# Designing a nanobody against ribosomal protein uL14c

The target is uL14c, a protein of the large ribosomal subunit from Psilotum nudum. Its site spans strands and loops, mixing hydrophobic side chains with charged ones, mostly basic. Nobody has measured binding here: every structure and outcome is a computed prediction.

Target sequence: MIQPQSYLKVTDNSGARKLMCIRILGTNNCKYANTGDTIIAVVKESVPNMPVKKSEIVRAVIVRTRKEMKRDNGIIIRFDDNAAVVINREGNLKGTRVHGPVDRELWKKNFTKIVSLAPEAF

Starting nanobody: DVQLVESGGGLVQPGGSLRLSCAASGDISSDFLVGWYRQAPGKQRELVATIIDDTNIFYADSVKGRFTISRDNAKNTVYLQMNSLRPEDTAVYYCNADNIESTSDDGDYWGQGTLVTVSS

A model of the two together, with the target as the first chain:
């Protein structure tokens, strides 16, 4: 479960590598974030000479989680880590590539660009 | 509209203390992520500390344990208490207020900055 102080891997080419969640956007009734939720995070690790810097505050969309999720066909899916991609305030990706698998439930939540850039969706 | 005015900067000796204030002209309720940033000459602006919801506070590693951010909602003001100041803390300090629920660029406000100089 993702909450403030949780760490997430960054799976895009924005320059961020690791994020720490500060706040979950869009609801005060849920203490945890899931795939498709937007968070405010601080960049804990970054690639040198890229636009996104260590200690920068960014917005990010969760693209996969370790939490088990039951799909419509009864199959239970979980990922090996929690990961996110970095977005701007308008909701557009800062990166141009997404690495590794994303949760295909993002398609249902209208994150079609993220899914289209990912090598796999499960 | 939100306007931010920083104050409290000045010249201080190493080991000294200063308290910065960020007074807002508009409501900076719990929907705002308020932060202090600093920019030393020739360097990029860096995050120092942030506060949202009185309970979600982050400090940069370089200031953790020395600086304290706080909010006074009645005065619509955010403070940065800076203790055990070092020469490397010398910079212009900027207040930022970001309406985190806004989807447009006009939800992000900056002050004009206040100079802090730490020197013998």
């Amino acid at each position: 479960m993702i909450q403030p102080q949780s760490y997430l891997k960054v799976t895009d080419n924005s320059g961020a590598r690791k994020l720490m969640c500060i706040r979950i956007l869009g609801t005060n009734n849920c203490k945890y974030a899931n795939t498709g939720d937007t968070i405010i995070a601080v960049v804990k690790e970054s690639v040198p000479n890229m636009p996104v810097k260590k200690s920068e505050i960014v917005r990010a969309v969760i693209v996969r989680t370790r939490k088990e999720m039951k799909r419509d066909n009864g199959i239970i899916i979980r990922f090996d880590d929690n990961a996110a991609v970095v977005i701007n305030r308008e909701g557009n990706l800062k990166g141009t590539r997404v690495h590794g698998p994303v949760d295909r439930e993002l398609w249902k939540k209208n994150f079609t660009k993220i899914v289209s850039l990912a090598p796999e969706a499960f | 509209d939100v306007q931010l005015v920083e104050s409290g900067g000045g010249l201080v000796q190493p080991g000294g203390s200063l308290r910065l204030s960020c007074a807002a002209s508009g409501d900076i309720s719990s929907d705002f992520l308020v932060g202090w940033y600093r920019q030393a000459p020739g360097k990029q602006r860096e995050l120092v500390a942030t506060i949202i919801d009185d309970t979600n506070i982050f400090y940069a590693d370089s200031v953790k344990g020395r600086f304290t951010i706080s909010r006074d909602n009645a005065k619509n003001t955010v403070y940065l208490q800076m203790n055990s100041l070092r020469p490397e803390d010398t910079a212009v300090y900027y207040c930022n207020a970001d309406n985190i629920e806004s989807t447009s660029d006009d939800g992000d406000y900056w002050g004009q900055g206040t100079l802090v100089t730490v020197s013998s």

Residues are numbered sequentially along each chain, not by an antibody scheme. All changes are in the binder, and each mutant is built from and compared with the running best.

## 1. What happens with Asn56Arg and Ser102Gly?

This mutant scores below the starting design and is dropped. Asn56 in CDR2 only grazes the target's Pro4 and Ile22, while the backbone of Ser102 in CDR3 hydrogen-bonds to the target's Arg89. The mutant has no reliable pose. Arginine may sit poorly on a basic surface, or glycine may loosen the loop.

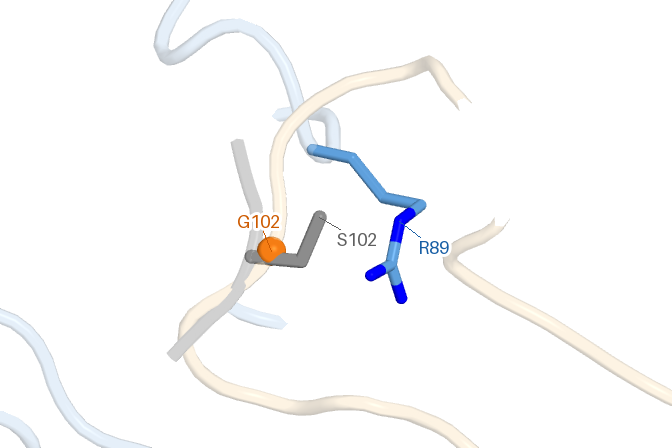
Ser102Gly beside the target's Arg89, with the old side chain gray, the new one orange and target residues blue. Here and below, any dashes link polar atoms that lie close in one sampled model; the text goes by what most predictions agree on, which may be fewer bonds.

## 2. How do Asn99Pro and Gly107Val fare?

The pair scores below the running best and is discarded. In CDR3, Asn99 makes a backbone hydrogen bond to the target's Arg89, which Gly107 brushes. With both replaced, the binder cannot be placed confidently. Proline and valine each restrict the backbone, possibly disturbing the loop's shape.

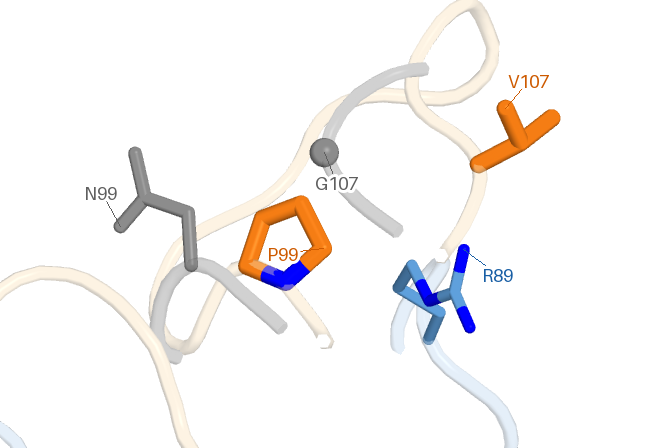
Asn99Pro and Gly107Val with the target's Arg89.

## 3. What do Ser102Lys and Asp108Asn do?

Together they score above the starting design and become the running best. Lys102 keeps serine's backbone hydrogen bond to the target's Arg89 and adds one to the target's Arg59. Asp108, also in CDR3, skims Arg89, whereas Asn108 has no lasting contact. The extra bond may help, though neither change is tested alone.

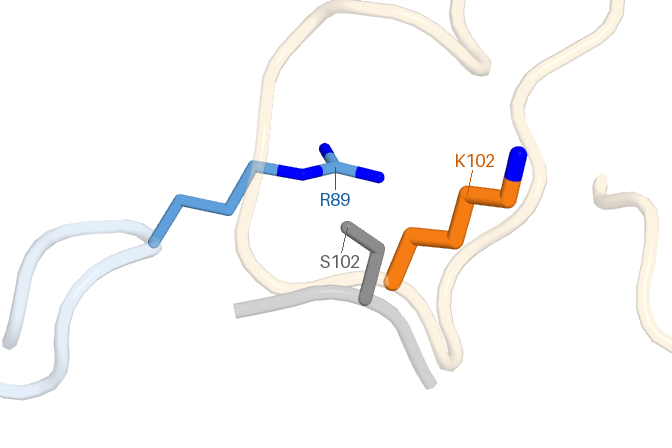
Ser102Lys with the target's Arg89.

## 4. What follows from Asp31Gly and Thr103Ile?

The result scores below the running best, so neither change stays. Asp31 in CDR1 forms a salt bridge with the target's Arg23, which glycine cannot replace. In CDR3, Thr103 hardly meets the target's Arg89 and Glu90, while Ile103 bonds to the first through its backbone and packs against the second.

Elsewhere, the binder's Ser30 and Lys102 lose backbone hydrogen bonds to the target's Arg23 and Arg59, respectively. The losses seem to outweigh the gains.

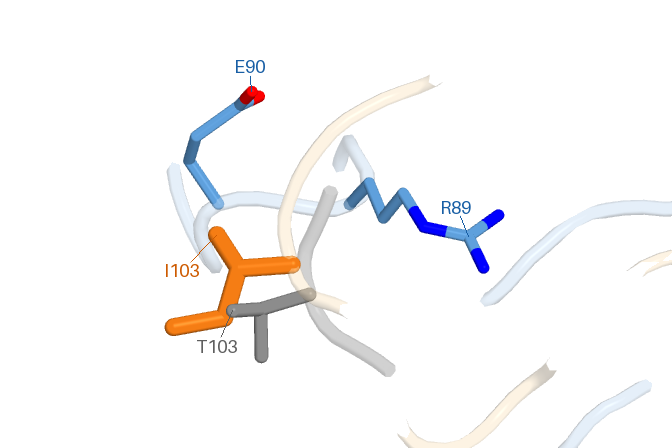
Thr103Ile with the target's Arg89 and Glu90.

## 5. Where do Ile100Asp and Glu101Trp lead?

This mutant scores far below the running best and is set aside. Ile100 in CDR3 rests against the target's Arg23, Leu25 and Ile40, and its backbone bonds to the target's Arg59. Glu101 makes only glancing contacts nearby. No dependable pose emerges for the mutant. A charged aspartate probably suits that largely hydrophobic patch poorly, and tryptophan could add crowding.

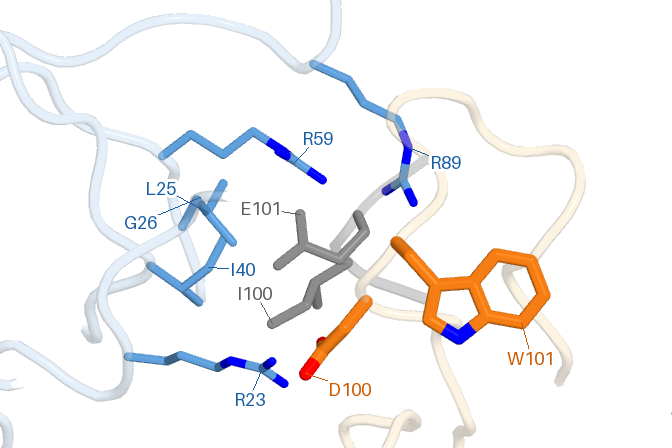
Ile100Asp and Glu101Trp laid onto the earlier pose, with the target's Arg23, Leu25, Gly26, Ile40, Arg59 and Arg89.

## 6. What comes of Thr50Asn and Glu101Gln?

Scoring far above the running best, this mutant takes its place. Position 50 in CDR2 trades a faint touch on the target's Ile22 for one on Ile57. Gln101 hydrogen-bonds to the backbone of the target's Gly26, which glutamate only brushes. An amide can donate a hydrogen bond, whereas a carboxylate cannot.

The pose also shifts. The binder's Ile52 moves from the target's Arg23 to Ile57, which the binder's framework Leu47 releases. The binder's Phe58 leaves the target's Met20 and gains Lys53 and Ser55. The improvement may reflect this whole rearrangement.

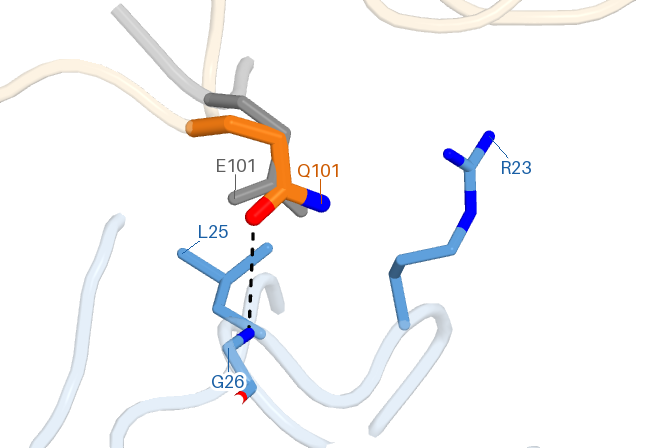
Glu101Gln with the target's Arg23, Leu25 and Gly26.

## 7. How does the design respond to Ser30Thr and Phe58Gln?

It scores far below the running best, and both changes are dropped. In CDR1, Thr30 loses serine's backbone hydrogen bond to the target's Arg23. In CDR2, Phe58 lies against the target's Lys53, Ser55 and Glu56. Gln58 keeps the last two and bonds to the backbone of the target's Ile57, but gives up Lys53. An aromatic ring may cover this surface better, although Thr30 could share the blame.

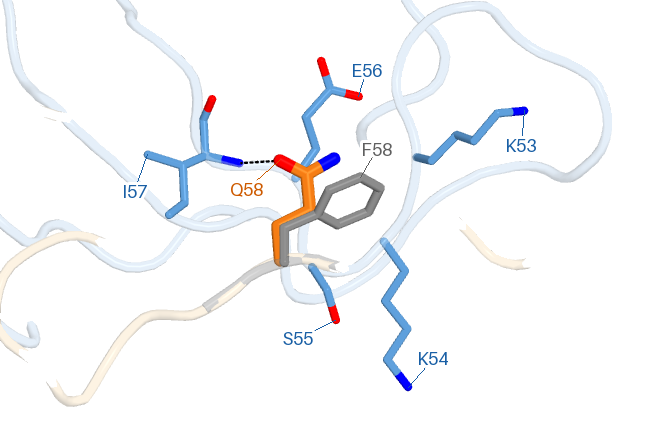
Phe58Gln with the target's Lys53, Lys54, Ser55, Glu56 and Ile57.

## 8. What is the effect of Ser30Asp and Asp105Tyr?

The mutant scores far below the running best and goes no further. Locally, both changes look attractive. Asp30 replaces a backbone bond to the target's Arg23 with a salt bridge. Tyr105 in CDR3 removes a like-charge pairing with the target's Glu90 and packs against it and Arg89.

However, the binder's Asp31 loses its own bridge to Arg23, and Ile100 loses the target's Leu25 and Arg59. The binder's Thr103 takes up Leu25, apparently without making good the damage.

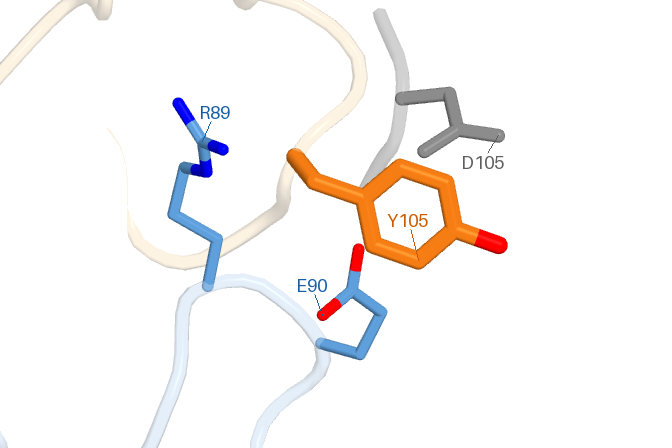
Asp105Tyr with the target's Arg89 and Glu90, the old binder laid onto the new pose.

## 9. How do Asp98Asn and Lys102Tyr turn out?

They score far below the running best and are not kept. Asp98 in CDR3 forms salt bridges with the target's Arg59 and Arg89, which Lys102 now only grazes. The mutant's placement is uncertain. Asparagine keeps roughly aspartate's shape without its charge, making the lost charge the likelier cause.

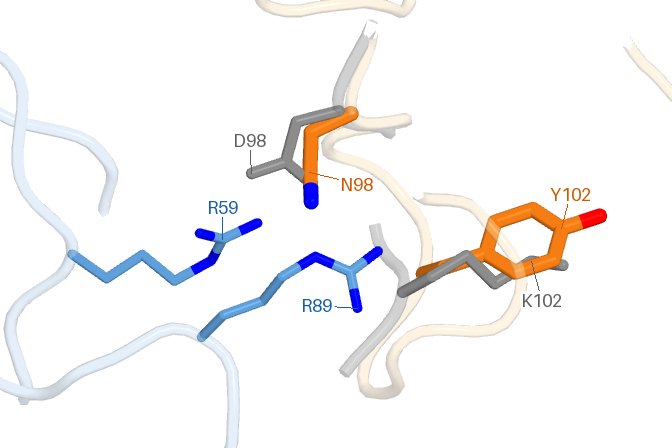
Asp98Asn and Lys102Tyr laid onto the earlier pose, with the target's Arg59 and Arg89.

## 10. What about Asn56Leu and Asp98Leu?

This pair scores far below the running best and is discarded. Asn56 now nestles against the target's Ile22 and Val42, plausible partners for leucine. Leu98, however, cannot form salt bridges with the target's Arg59 and Arg89. No trustworthy pose appears, again consistent with a need for that charge, and Leu56 cannot be judged separately.

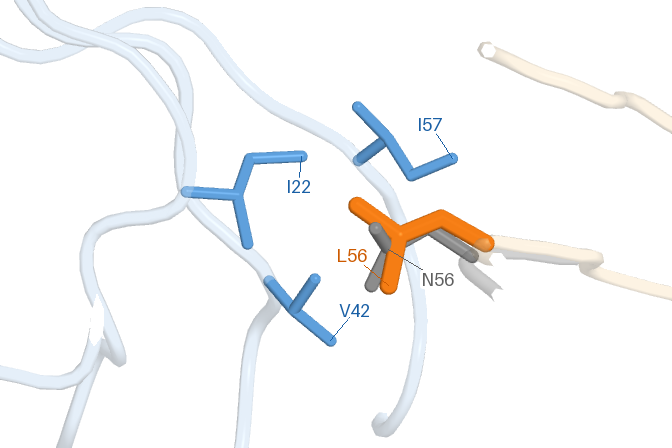
Asn56Leu laid onto the earlier pose, with the target's Ile22, Val42 and Ile57.

## 11. What do Ile52Glu and Gly107Asp bring?

With these changes the design scores far below the running best, which stays in place. Ile52 in CDR2 makes a hydrophobic contact with the target's Ile57, and Gly107 skirts the target's Arg89. The mutant yields no convincing pose. Setting a charge against isoleucine is probably costly, and losing glycine may also strain CDR3.

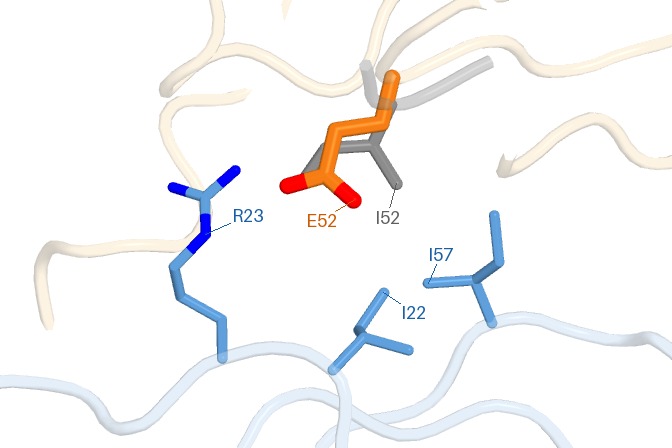
Ile52Glu laid onto the earlier pose, with the target's Ile22, Arg23 and Ile57.

## 12. How do Asp53Tyr and Asp105Lys compare?

The mutant scores above the running best and replaces it. Asp53 in CDR2 by now scarcely reaches the target's Arg23, while Tyr53 packs against both that residue and the target's Ile22. Lys105 removes the like charge near the target's Glu90, though it only brushes Arg89.

The binder's Ser30 and Gln101 lose their hydrogen bonds to the target's Arg23 and Gly26. Added packing, reduced repulsion or both may compensate.

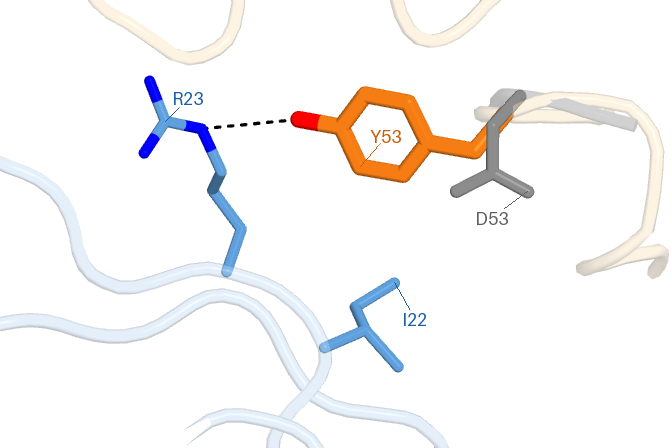
Asp53Tyr with the target's Ile22 and Arg23.

## 13. What results from Phe58Tyr and Gln101Glu?

This combination scores far below the running best and is dropped. Tyr58 preserves phenylalanine's packing against the target's Lys53, Ser55 and Glu56. Gln101 lightly touches the target's Arg23, Leu25 and Gly26, while Glu101 forms a salt bridge with Arg23. These contacts do not explain the decline.

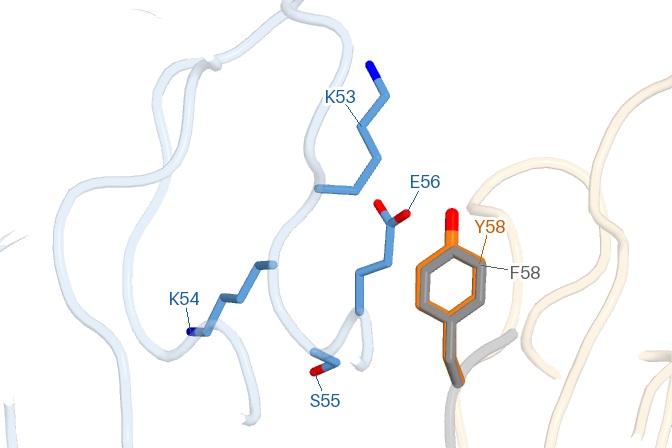
Phe58Tyr with the target's Lys53, Lys54, Ser55 and Glu56.

## 14. What happens with Ile52Pro and Asp98Thr?

The mutant scores far below the running best and is left behind. It replaces the isoleucine that meets the target's Ile57 and the aspartate that bridges the target's Arg59 and Arg89. Its pose is unresolved. Proline may distort CDR2 and threonine lacks the charge, so either could be responsible.

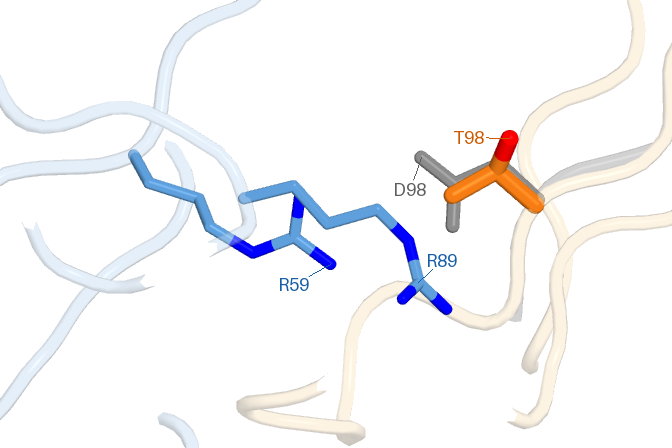
Asp98Thr laid onto the earlier pose, with the target's Arg59 and Arg89.

## 15. How do Phe58Tyr and Lys102Tyr fare together?

They score about level with the running best, which is retained. Tyr58 again covers the target's Lys53, Ser55 and Glu56. Tyr102 keeps the backbone hydrogen bond that Lys102 now makes to the target's Arg59. Both tyrosines seem tolerated, pointing toward Gln101Glu in mutant 13 and Asp98Asn in mutant 9 as the harmful changes, though neither is isolated.

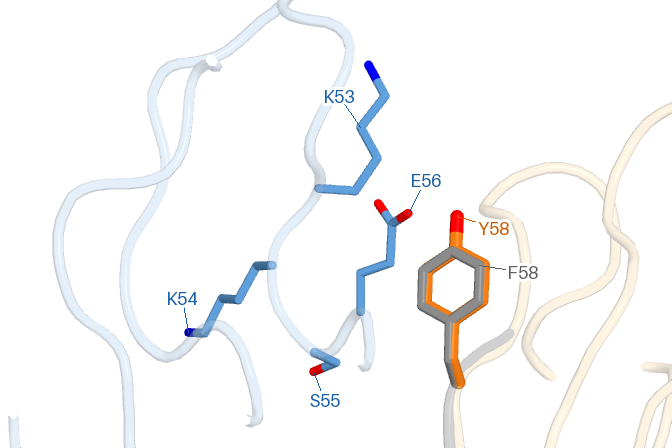
Phe58Tyr with the target's Lys53, Lys54, Ser55 and Glu56.

## What this target wants from a binder

Mutant 12 is the overall best, carrying Thr50Asn, Asp53Tyr, Glu101Gln, Ser102Lys, Asp105Lys and Asp108Asn. It scores far above the start, and its predicted interface is moderately confident.

Final nanobody: DVQLVESGGGLVQPGGSLRLSCAASGDISSDFLVGWYRQAPGKQRELVANIIYDTNIFYADSVKGRFTISRDNAKNTVYLQMNSLRPEDTAVYYCNADNIQKTSKDGNYWGQGTLVTVSS

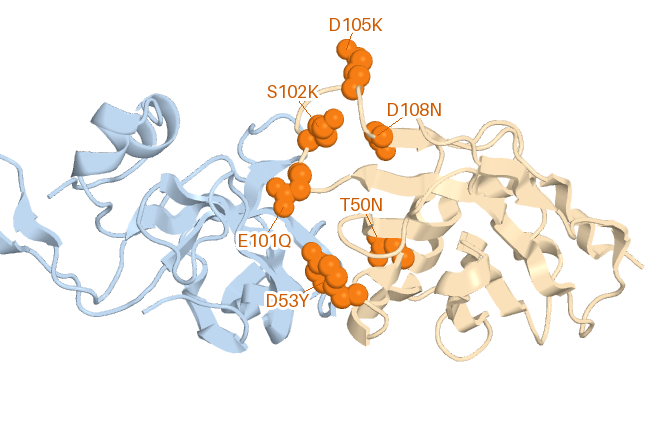
The final complex, with the target pale blue, the binder pale orange and side chains that differ from the start as orange spheres.

Because changes come in pairs, preferences at single positions are inferences. The predictions favor acidic binder residues in particular places: Asp98 facing the target's Arg59 and Arg89, and Asp31 facing its Arg23. They favor hydrophobic side chains at binder position 100, against the target's Arg23, Leu25 and Ile40, and at 52, which joins the binder's Leu33 against the target's Ile57.

Aromatic rings appear to suit binder position 53, over the target's Ile22 and Arg23, and position 58, over its Lys53, Ser55 and Glu56. In CDR3, the backbones of residues 100 and 102 bond to the target's Arg59, and those of 104 and 106 to its Arg89.

The predictions argue against neutralizing binder position 98, putting charge at 52 or 100, or introducing proline at 52 or 99. They also lean away from acids at 101 and 105. Even on this basic surface, a new salt bridge does not guarantee a better design.